Antibody mutations at the interface with a Bacillota DUF2513 protein

The target was a DUF2513 domain-containing protein from Bacillota: MKLNNDCVRDILLTLEEICTYDSSFSYDMDNDKPHLLTPYTHDEILYHVNQCRMANLIIDVHFYDGGDSFDIGDLSPSGHQYLANIRSDKIWNKTKKVASEIGVNSLSAMTQISTQIISSIIKSHFGLA

The starting antibody Fv, numbered sequentially along each chain, was: VH: QVQLQQSGPGLVKPSGTLSLTCAVSGASISDSDYWSWVRQSPGRGLEWIGGIERGGFIFYSPSLKSRVTMSVDQPKNQFSLHLTSVTAADTAVYYCAREYKREEYWGQGTLVTVSS VL: DIQLTQSPSSLSVSVGDRVTITCRASQAIKKFLAWYQQKPGKAPKLLLYAANTLQSGVPSRFSGSGSGTDFTLTISSLQPEDFATYYCQHYGEIYFFGGGTKVEIK

Modelled complex:
């Protein structure tokens, strides 16, 4: 399945909204989806949860029932950092545009691009451009 | 009826390799959600060694990660454990386990003694 | 690494007694905690998961509570078949067991 970067971002945003000291995210294909995940099919959600885990963006991931349901404990420290970079629609749209222009579609590339955009904004703010 | 049958040597020399196999009958190993190895000794109690998820992700206990290898052999319907450079501290009863649809299936246990 | 400290390490009790076993995690683990029962010479048997969810086929006299760092297993009225060792387990990406609590006949 082609990587859908919007699905990745919406998974991370969902985890930030739901996960606390005492709560985790539990997903079951027979239950209502979280509001941010409604645009995606069950197969799309499963695929992208697994991509997030392989990229170490999420922790305490457990799949059940042949993949029809899963639990996610929380964002990892790397997941928090990536989400902080891409939470803003302005940064996110710029990150996707740069990725498209250079012909890359990987979570590693998106992480690097979003970091460079933030670095450039920080330099401009302090007059270091 | 699903059963897990363990096999492998019960005695291993120090610095050698502990090798165990868990054969699954009554189901295809490819249908499992999770496969794992657990050991138990008087000095350490129950200890998770590692697990393999559906899709091939493998996780190892941090304390054993440098010495442990696990694998699945789908044609033989088996999964295996290898632990290298063993010492007396590795003497334990070893269990394999399988999860399917929130049900756990356990092997019979294998006592492995590390002794010269 | 997460340490799970079970208390007490053993209990001497009678049939019909209410039994309470505690498990403390060294850091918050939300509700990613399971309880296992083990009898001599047997593999562990899952009793509860998600801190308080009974596994299929487990009697309702078993119950669990807790979240974060402090967890409890309760047997409301001990039966003769409940004399065993009980383990808590955290199931994140890495799994950790408690030291066990042996429940013995008085």
């Amino acid at each position: 399945m082609k990587l859908n970067n919007d699905c990745v971002r919406d998974i991370l945003l969902t985890l930030e909204e739901i996960c606390t000291y005492d709560s985790s995210f539990s997903y079951d294909m027979d239950n209502d989806k979280p509001h941010l995940l409604t645009p995606y099919t069950h197969d799309e959600i499963l695929y992208h949860v697994n991509q997030c885990r392989m990229a170490n963006l999420i922790i305490d991931v457990h799949f059940y029932d042949g993949g029809d349901s899963f639990d996610i404990g929380d964002l990892s420290p790397s997941g928090h950092q990536y989400l902080a970079n891409i939470r803003s629609d302005k940064i996110w749209n710029k990150t996707k545009k740069v990725a498209s222009e250079i012909g890359v579609n990987s979570l590693s590339a998106m992480t690097q691009i979003s970091t460079q955009i933030i670095s450039s904004i920080i330099k401009s703010h302090f007059g270091l451009a | 009826q699903v059963q897990l049958q363990q096999s492998g040597p019960g005695l291993v020399k120090p610095s050698g390799t502990l090798s165990l196999t868990c054969a699954v009958s009554g189901a295809s190993i490819s249908d499992s959600d999770y496969w794992s190895w657990v050991r138990q000794s008087p000095g350490r109690g129950l200890e998770w060694i590692g697990g393999i998820e559906r899709g091939g992700f493998i996780f190892y206990s941090p304390s054993l990660k440098s010495r442990v290898t696990m694998s699945v052999d789908q044609p033989k319907n088996q999964f295996s454990l290898h632990l290298t450079s063993v010492t007396a501290a590795d003497t334990a009863v070893y269990y394999c386990a399988r999860e399917y649809k929130r049900e756990e299936y356990w092997g019979q246990g294998t006592l492995v003694t590390v002794s010269s | 690494d997460i340490q799970l400290t079970q208390s007490p390490s053993s209990l001497s009790v009678s049939v019909g007694d209410r039994v309470t076993i505690t498990c403390r995690a060294s850091q918050a683990i939300k509700k990613f905690l399971a309880w296992y029962q083990q009898k001599p010479g047997k593999a562990p048997k899952l009793l509860l998961y998600a801190a308080n969810t009974l596994q299929s086929g487990v009697p309702s006299r078993f119950s669990g509570s807790g979240s974060g760092t402090d967890f409890t297993l309760t047997i409301s009225s001990l039966q003769p078949e409940d004399f065993a060792t009980y383990y808590c387990q955290h199931y994140g990406e890495i799994y950790f067991f408690g030291g066990g609590t042996k429940v013995e006949i008085k």

All structures and binding effects here are computed predictions that only experiments could confirm.

In round 1, heavy D33N was predicted to be strongly deleterious. Asp33, in CDR-H1, had packed against target Tyr64 and hydrogen bonded to the backbone of target Asp65 and Gly66. With Asn, the antibody could not be placed reliably. The two side chains are nearly the same size, suggesting that the carboxylate mattered, perhaps as an acceptor for backbone NH groups.

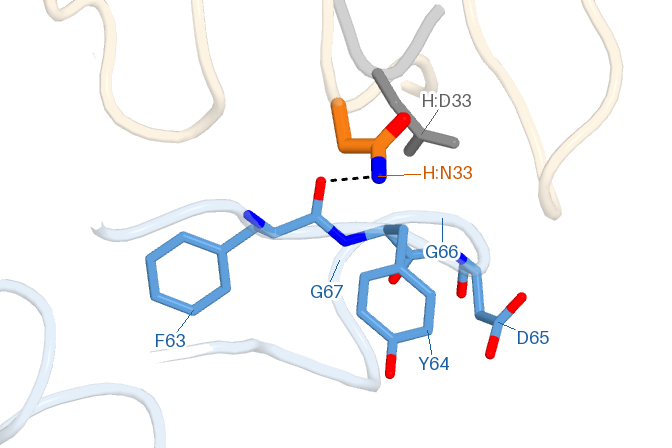
Heavy D33N near target Tyr64, Asp65 and Gly66, with the old side chain in gray, the new in orange and target residues in blue. Here and below, any dashes link polar atoms that lie close in one sampled model; the text follows the consensus of the predictions, so the two can differ.

Round 2 tested heavy D33N/R102K, which was predicted to be deleterious. Arg102, in CDR-H3, had shared target Tyr64 with Asp33. Lys kept the positive charge but lacked the flat guanidinium group. The loss was smaller than with D33N alone, but the pose was again too uncertain to explain why.

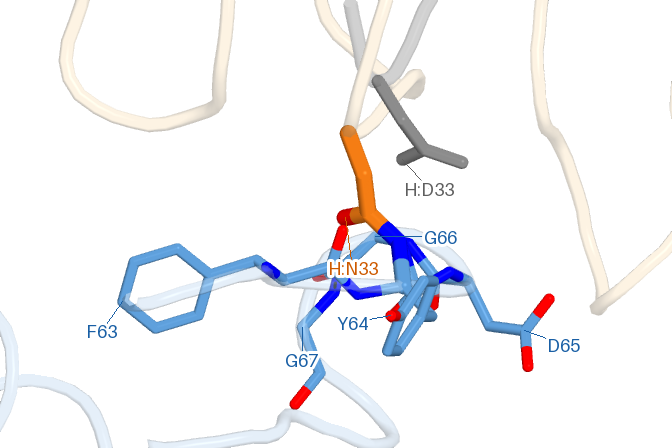
Heavy D33N from the double mutant, beside target Tyr64, Asp65 and Gly66.

Heavy R54W, in round 3, was predicted to be neutral. Arg54 of CDR-H2 had rested on target Gly66, and the broader Trp also reached Phe63 and Gly67. Meanwhile, light Phe32 lost contact with target Asp71, so gain and loss may have cancelled. The starting design remained the incumbent.

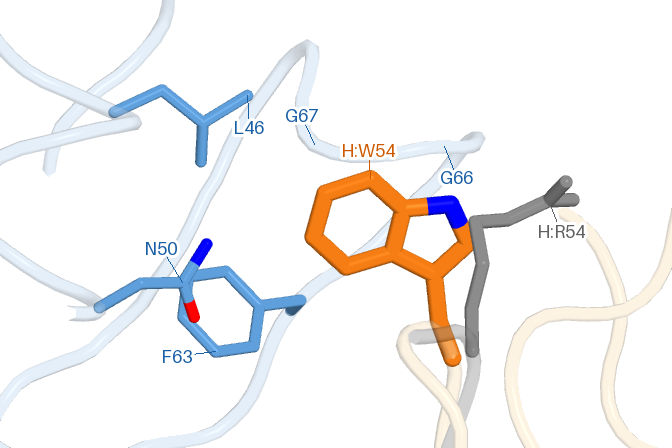
Heavy R54W near target Phe63, Gly66 and Gly67.

Round 4 brought heavy D33T and a strongly deleterious prediction. No dependable pose emerged. A short, branched side chain with a hydroxyl was apparently no substitute for Asp at the target's Asp65 and Gly66 backbone.

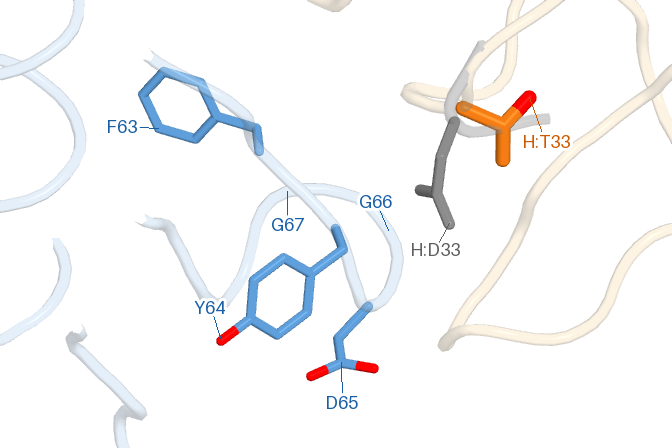
Heavy D33T beside target Tyr64, Asp65 and Gly66.

For round 5, light Y91W was predicted to be deleterious. Tyr91, in CDR-L3, had packed against His62 on a target strand and made a backbone hydrogen bond to it. The larger indole may have fitted poorly, though the uncertain placement of the mutant left this unresolved.

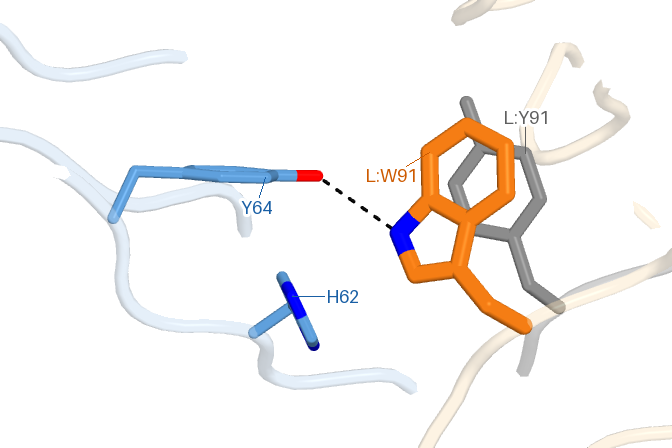
Light Y91W near target His62 and Tyr64.

Heavy D33Q was predicted to be strongly deleterious in round 6, and it too left the binding mode unsettled. Gln both removed the charge and lengthened the side chain. Like Asn and Thr, it suggested that polarity alone was insufficient here.

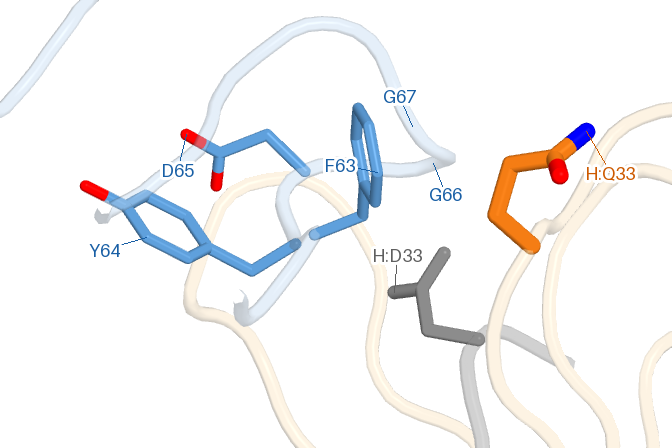
Heavy D33Q beside target Tyr64, Asp65 and Gly66.

Round 7 combined heavy E53D/G55S in CDR-H2, and the pair was predicted to be beneficial. Heavy Glu53 had formed a salt bridge with Arg53 on a target helix, which the shorter Asp preserved. Gly55 had made no lasting contact, whereas Ser55 hydrogen bonded to that same arginine. Two partners plausibly held its guanidinium better than one, although neither mutation was tested alone. This design became the incumbent.

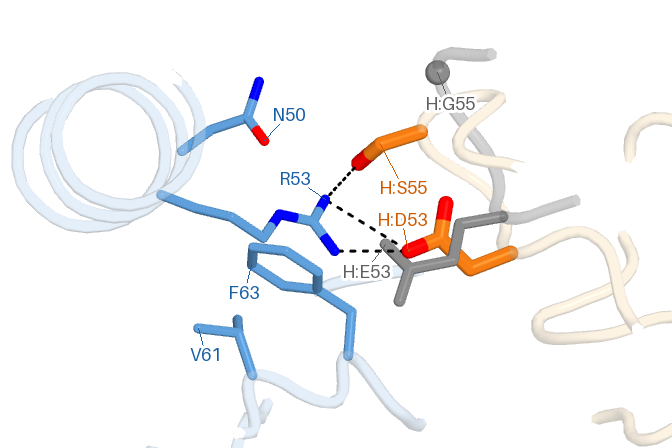
Heavy E53D/G55S near target Asn50, Arg53, Val61 and Phe63.

In round 8, light E93D was predicted to be strongly beneficial. Glu93, in CDR-L3, had made a backbone hydrogen bond to the target loop residue Asp60, despite their like charges. Asp93 kept that bond and added one to the backbone of Asp60. The acids remained close, so the gain probably came from the shorter side chain positioning its carboxylate for the extra bond. The mutation joined the incumbent.

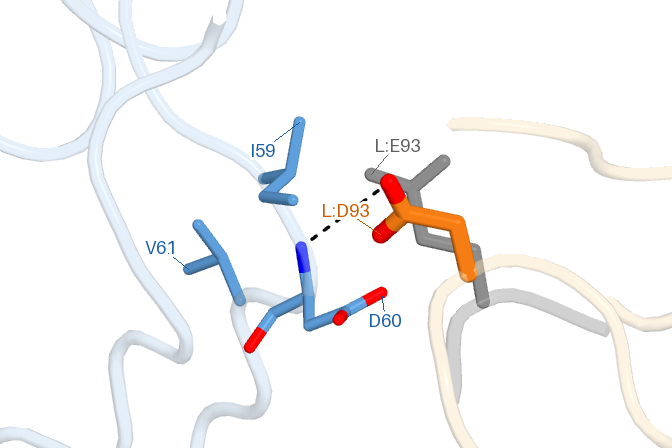
Light E93D beside target Ile59, Asp60 and Val61.

Round 9 paired heavy D33Q with light Y91S, and the prediction was strongly deleterious. The antibody adopted a different pose, in which Gln33 had no persistent target contact. Ser91 lacked the His62 contacts of Tyr and instead packed against and hydrogen bonded to target Asp65. Since D33Q had already been damaging alone, the contribution of Y91S was unclear.

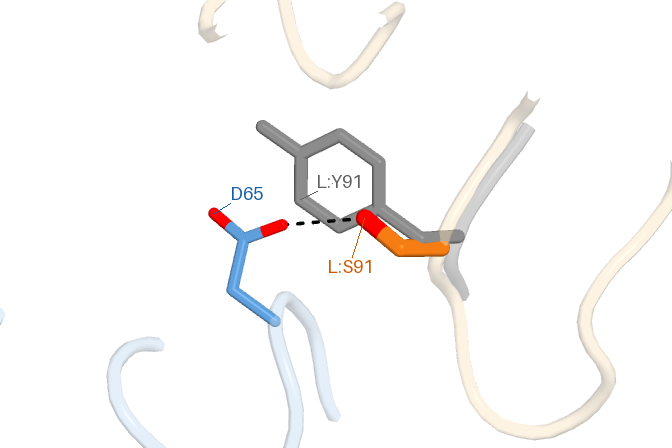
Light Y91S near target Asp65, with the old binder laid onto the new pose.

Light D93H, in round 10, was predicted to be strongly deleterious. His retained the bond from its own backbone to target Asp60 but lost the additional one to the target's backbone. Removing the like-charge pairing evidently did not compensate.

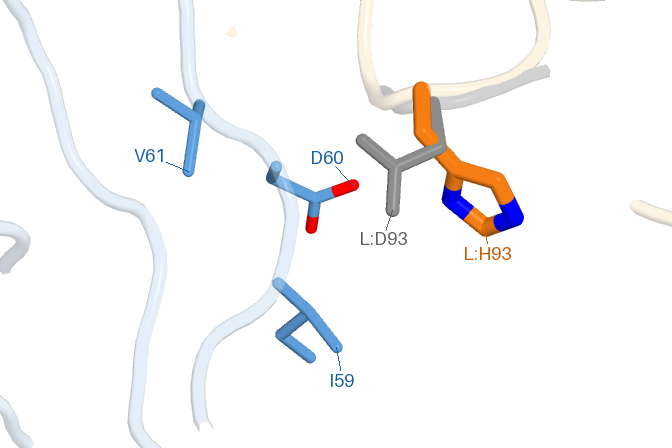
Light D93H beside target Ile59, Asp60 and Val61.

Round 11 introduced light G92T, with a strongly deleterious predicted effect. Gly92 had only grazed target Asp60 and His62. Thr packed against Asp60, but light Lys30, in CDR-L1, lost its packing on target Asp22 and Ser23. A branched side chain so near the target may have shifted the light chain enough to loosen this second patch.

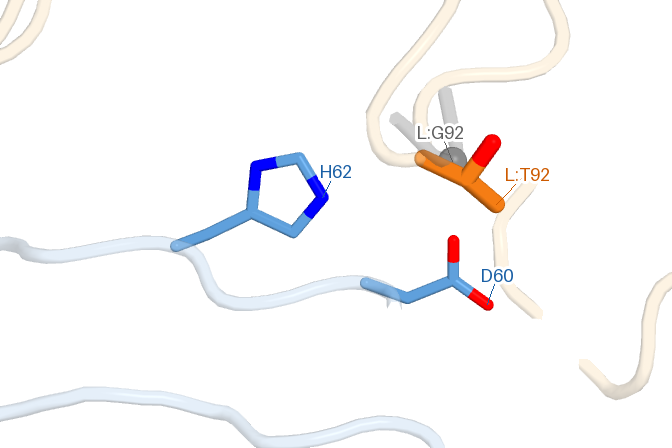
Light G92T near target Asp60 and His62.

In round 12, heavy F59V was predicted to be beneficial. Phe59 of CDR-H2 had just brushed target Arg53, and Val made no consistent contact at all. Elsewhere, light Asp93 gained packing against target Ile59. Removing the ring may have let CDR-L3 settle closer, an indirect explanation at best. The incumbent now carried F59V as well.

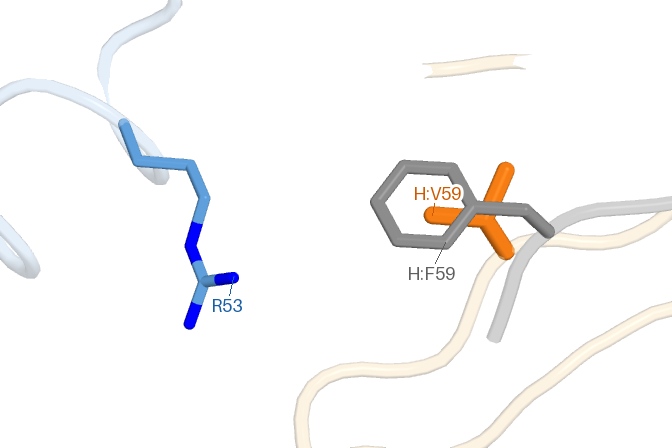
Heavy F59V near target Arg53.

Light D93L was predicted to be strongly deleterious in round 13. Leu kept its backbone bond to target Asp60 but lost both the second hydrogen bond and the Ile59 packing. Heavy Glu99 gained contact with target Tyr64, while light Lys30 lost contact with target Ser24. Together with Glu and His, this result pointed to a need for a short hydrogen-bond acceptor at light position 93.

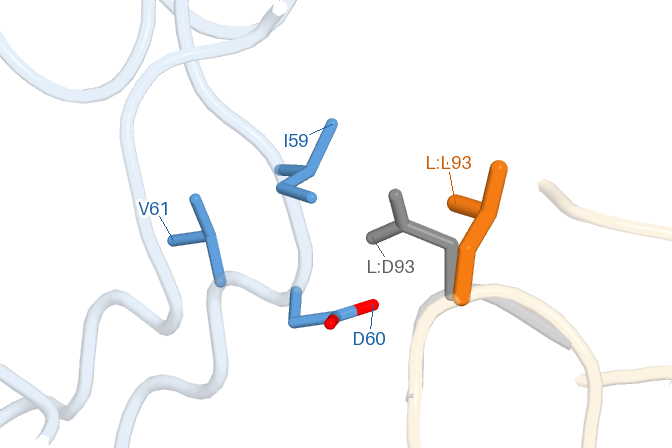
Light D93L beside target Ile59, Asp60 and Val61.

For round 14, light Y95N was predicted to be neutral. Tyr95, in CDR-L3, had packed against target His62. Asn gave up that contact, and a backbone hydrogen bond between light Gly92 and His62 also disappeared. The contacts did not explain why these losses cost so little, and the incumbent was retained.

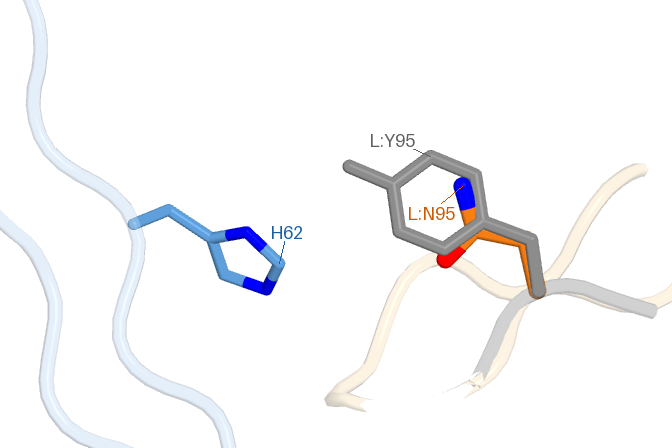
Light Y95N near target His62.

Round 15 tested light K30R/Y95T, predicted to be deleterious. Lys30 had formed a salt bridge with target Asp74, hydrogen bonded to the backbone of Thr20, Ser23 and Gly73, and packed along Tyr21 through Ser24. Arg kept the salt bridge and two backbone bonds. It lost the Ser23 bond and the packing on Tyr21, Ser23 and Ser24, while gaining packing on Gly73 and Asp74. Thr95 lost the His62 contact, and heavy Glu99 picked up target Tyr64. Because Asn had been tolerated at position 95, a poorer fit of Arg among the backbone carbonyls seemed the likelier cause, though neither mutation was isolated.

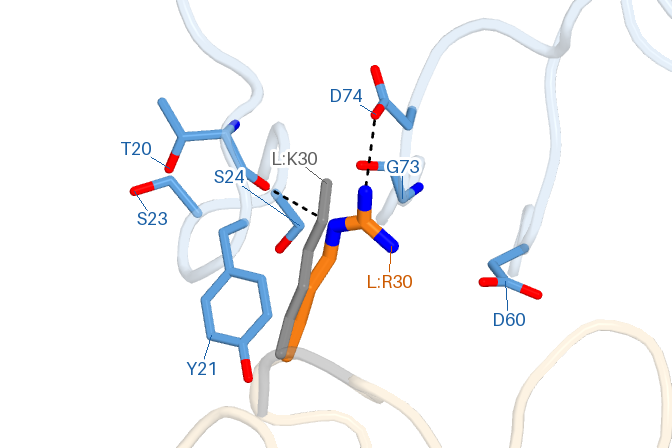
Light K30R near target Thr20, Tyr21, Ser23, Ser24, Gly73 and Asp74.

The best design was the incumbent from round 12, carrying heavy E53D/G55S/F59V and light E93D. It was predicted to be a large improvement on the start, with a confidently modelled interface.

Its sequence was: VH: QVQLQQSGPGLVKPSGTLSLTCAVSGASISDSDYWSWVRQSPGRGLEWIGGIDRSGFIVYSPSLKSRVTMSVDQPKNQFSLHLTSVTAADTAVYYCAREYKREEYWGQGTLVTVSS VL: DIQLTQSPSSLSVSVGDRVTITCRASQAIKKFLAWYQQKPGKAPKLLLYAANTLQSGVPSRFSGSGSGTDFTLTISSLQPEDFATYYCQHYGDIYFFGGGTKVEIK

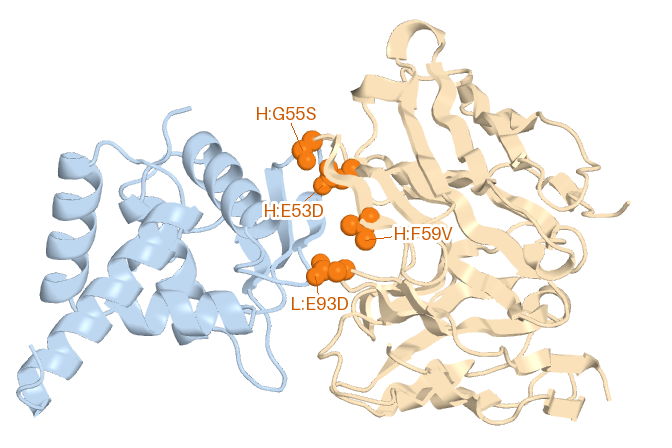
The final complex, with the target in pale blue, the binder in pale orange and side chains that differ from the start as orange spheres.

Overall, the predictions favored short acidic side chains that could reach the target's exposed backbone: Asp at heavy 33 for Asp65 and Gly66, and Asp at light 93 for Asp60. Both were preferred despite a neighboring target acid. At target Arg53, they favored heavy Asp53 and Ser55 together, with the smaller Val at heavy 59. They also supported keeping light Lys30 between the target's Thr20 to Ser24 loop and Asp74, and light Tyr91 and Gly92 against His62.

Other modelled contacts were less well tested. Heavy Phe57 packed on target Arg53 and Met54, and heavy Arg102 engaged Tyr64, Asp65 and Ser69. Light Ala28 met target Tyr21, and light Phe32 covered Ser24, Asp71 and Gly73. Heavy 54 and light 95 each tolerated a substitution without benefit. The predictions argued against replacing the aspartates at heavy 33 and light 93, even with similar polar residues, and against adding bulk at light 91 or 92.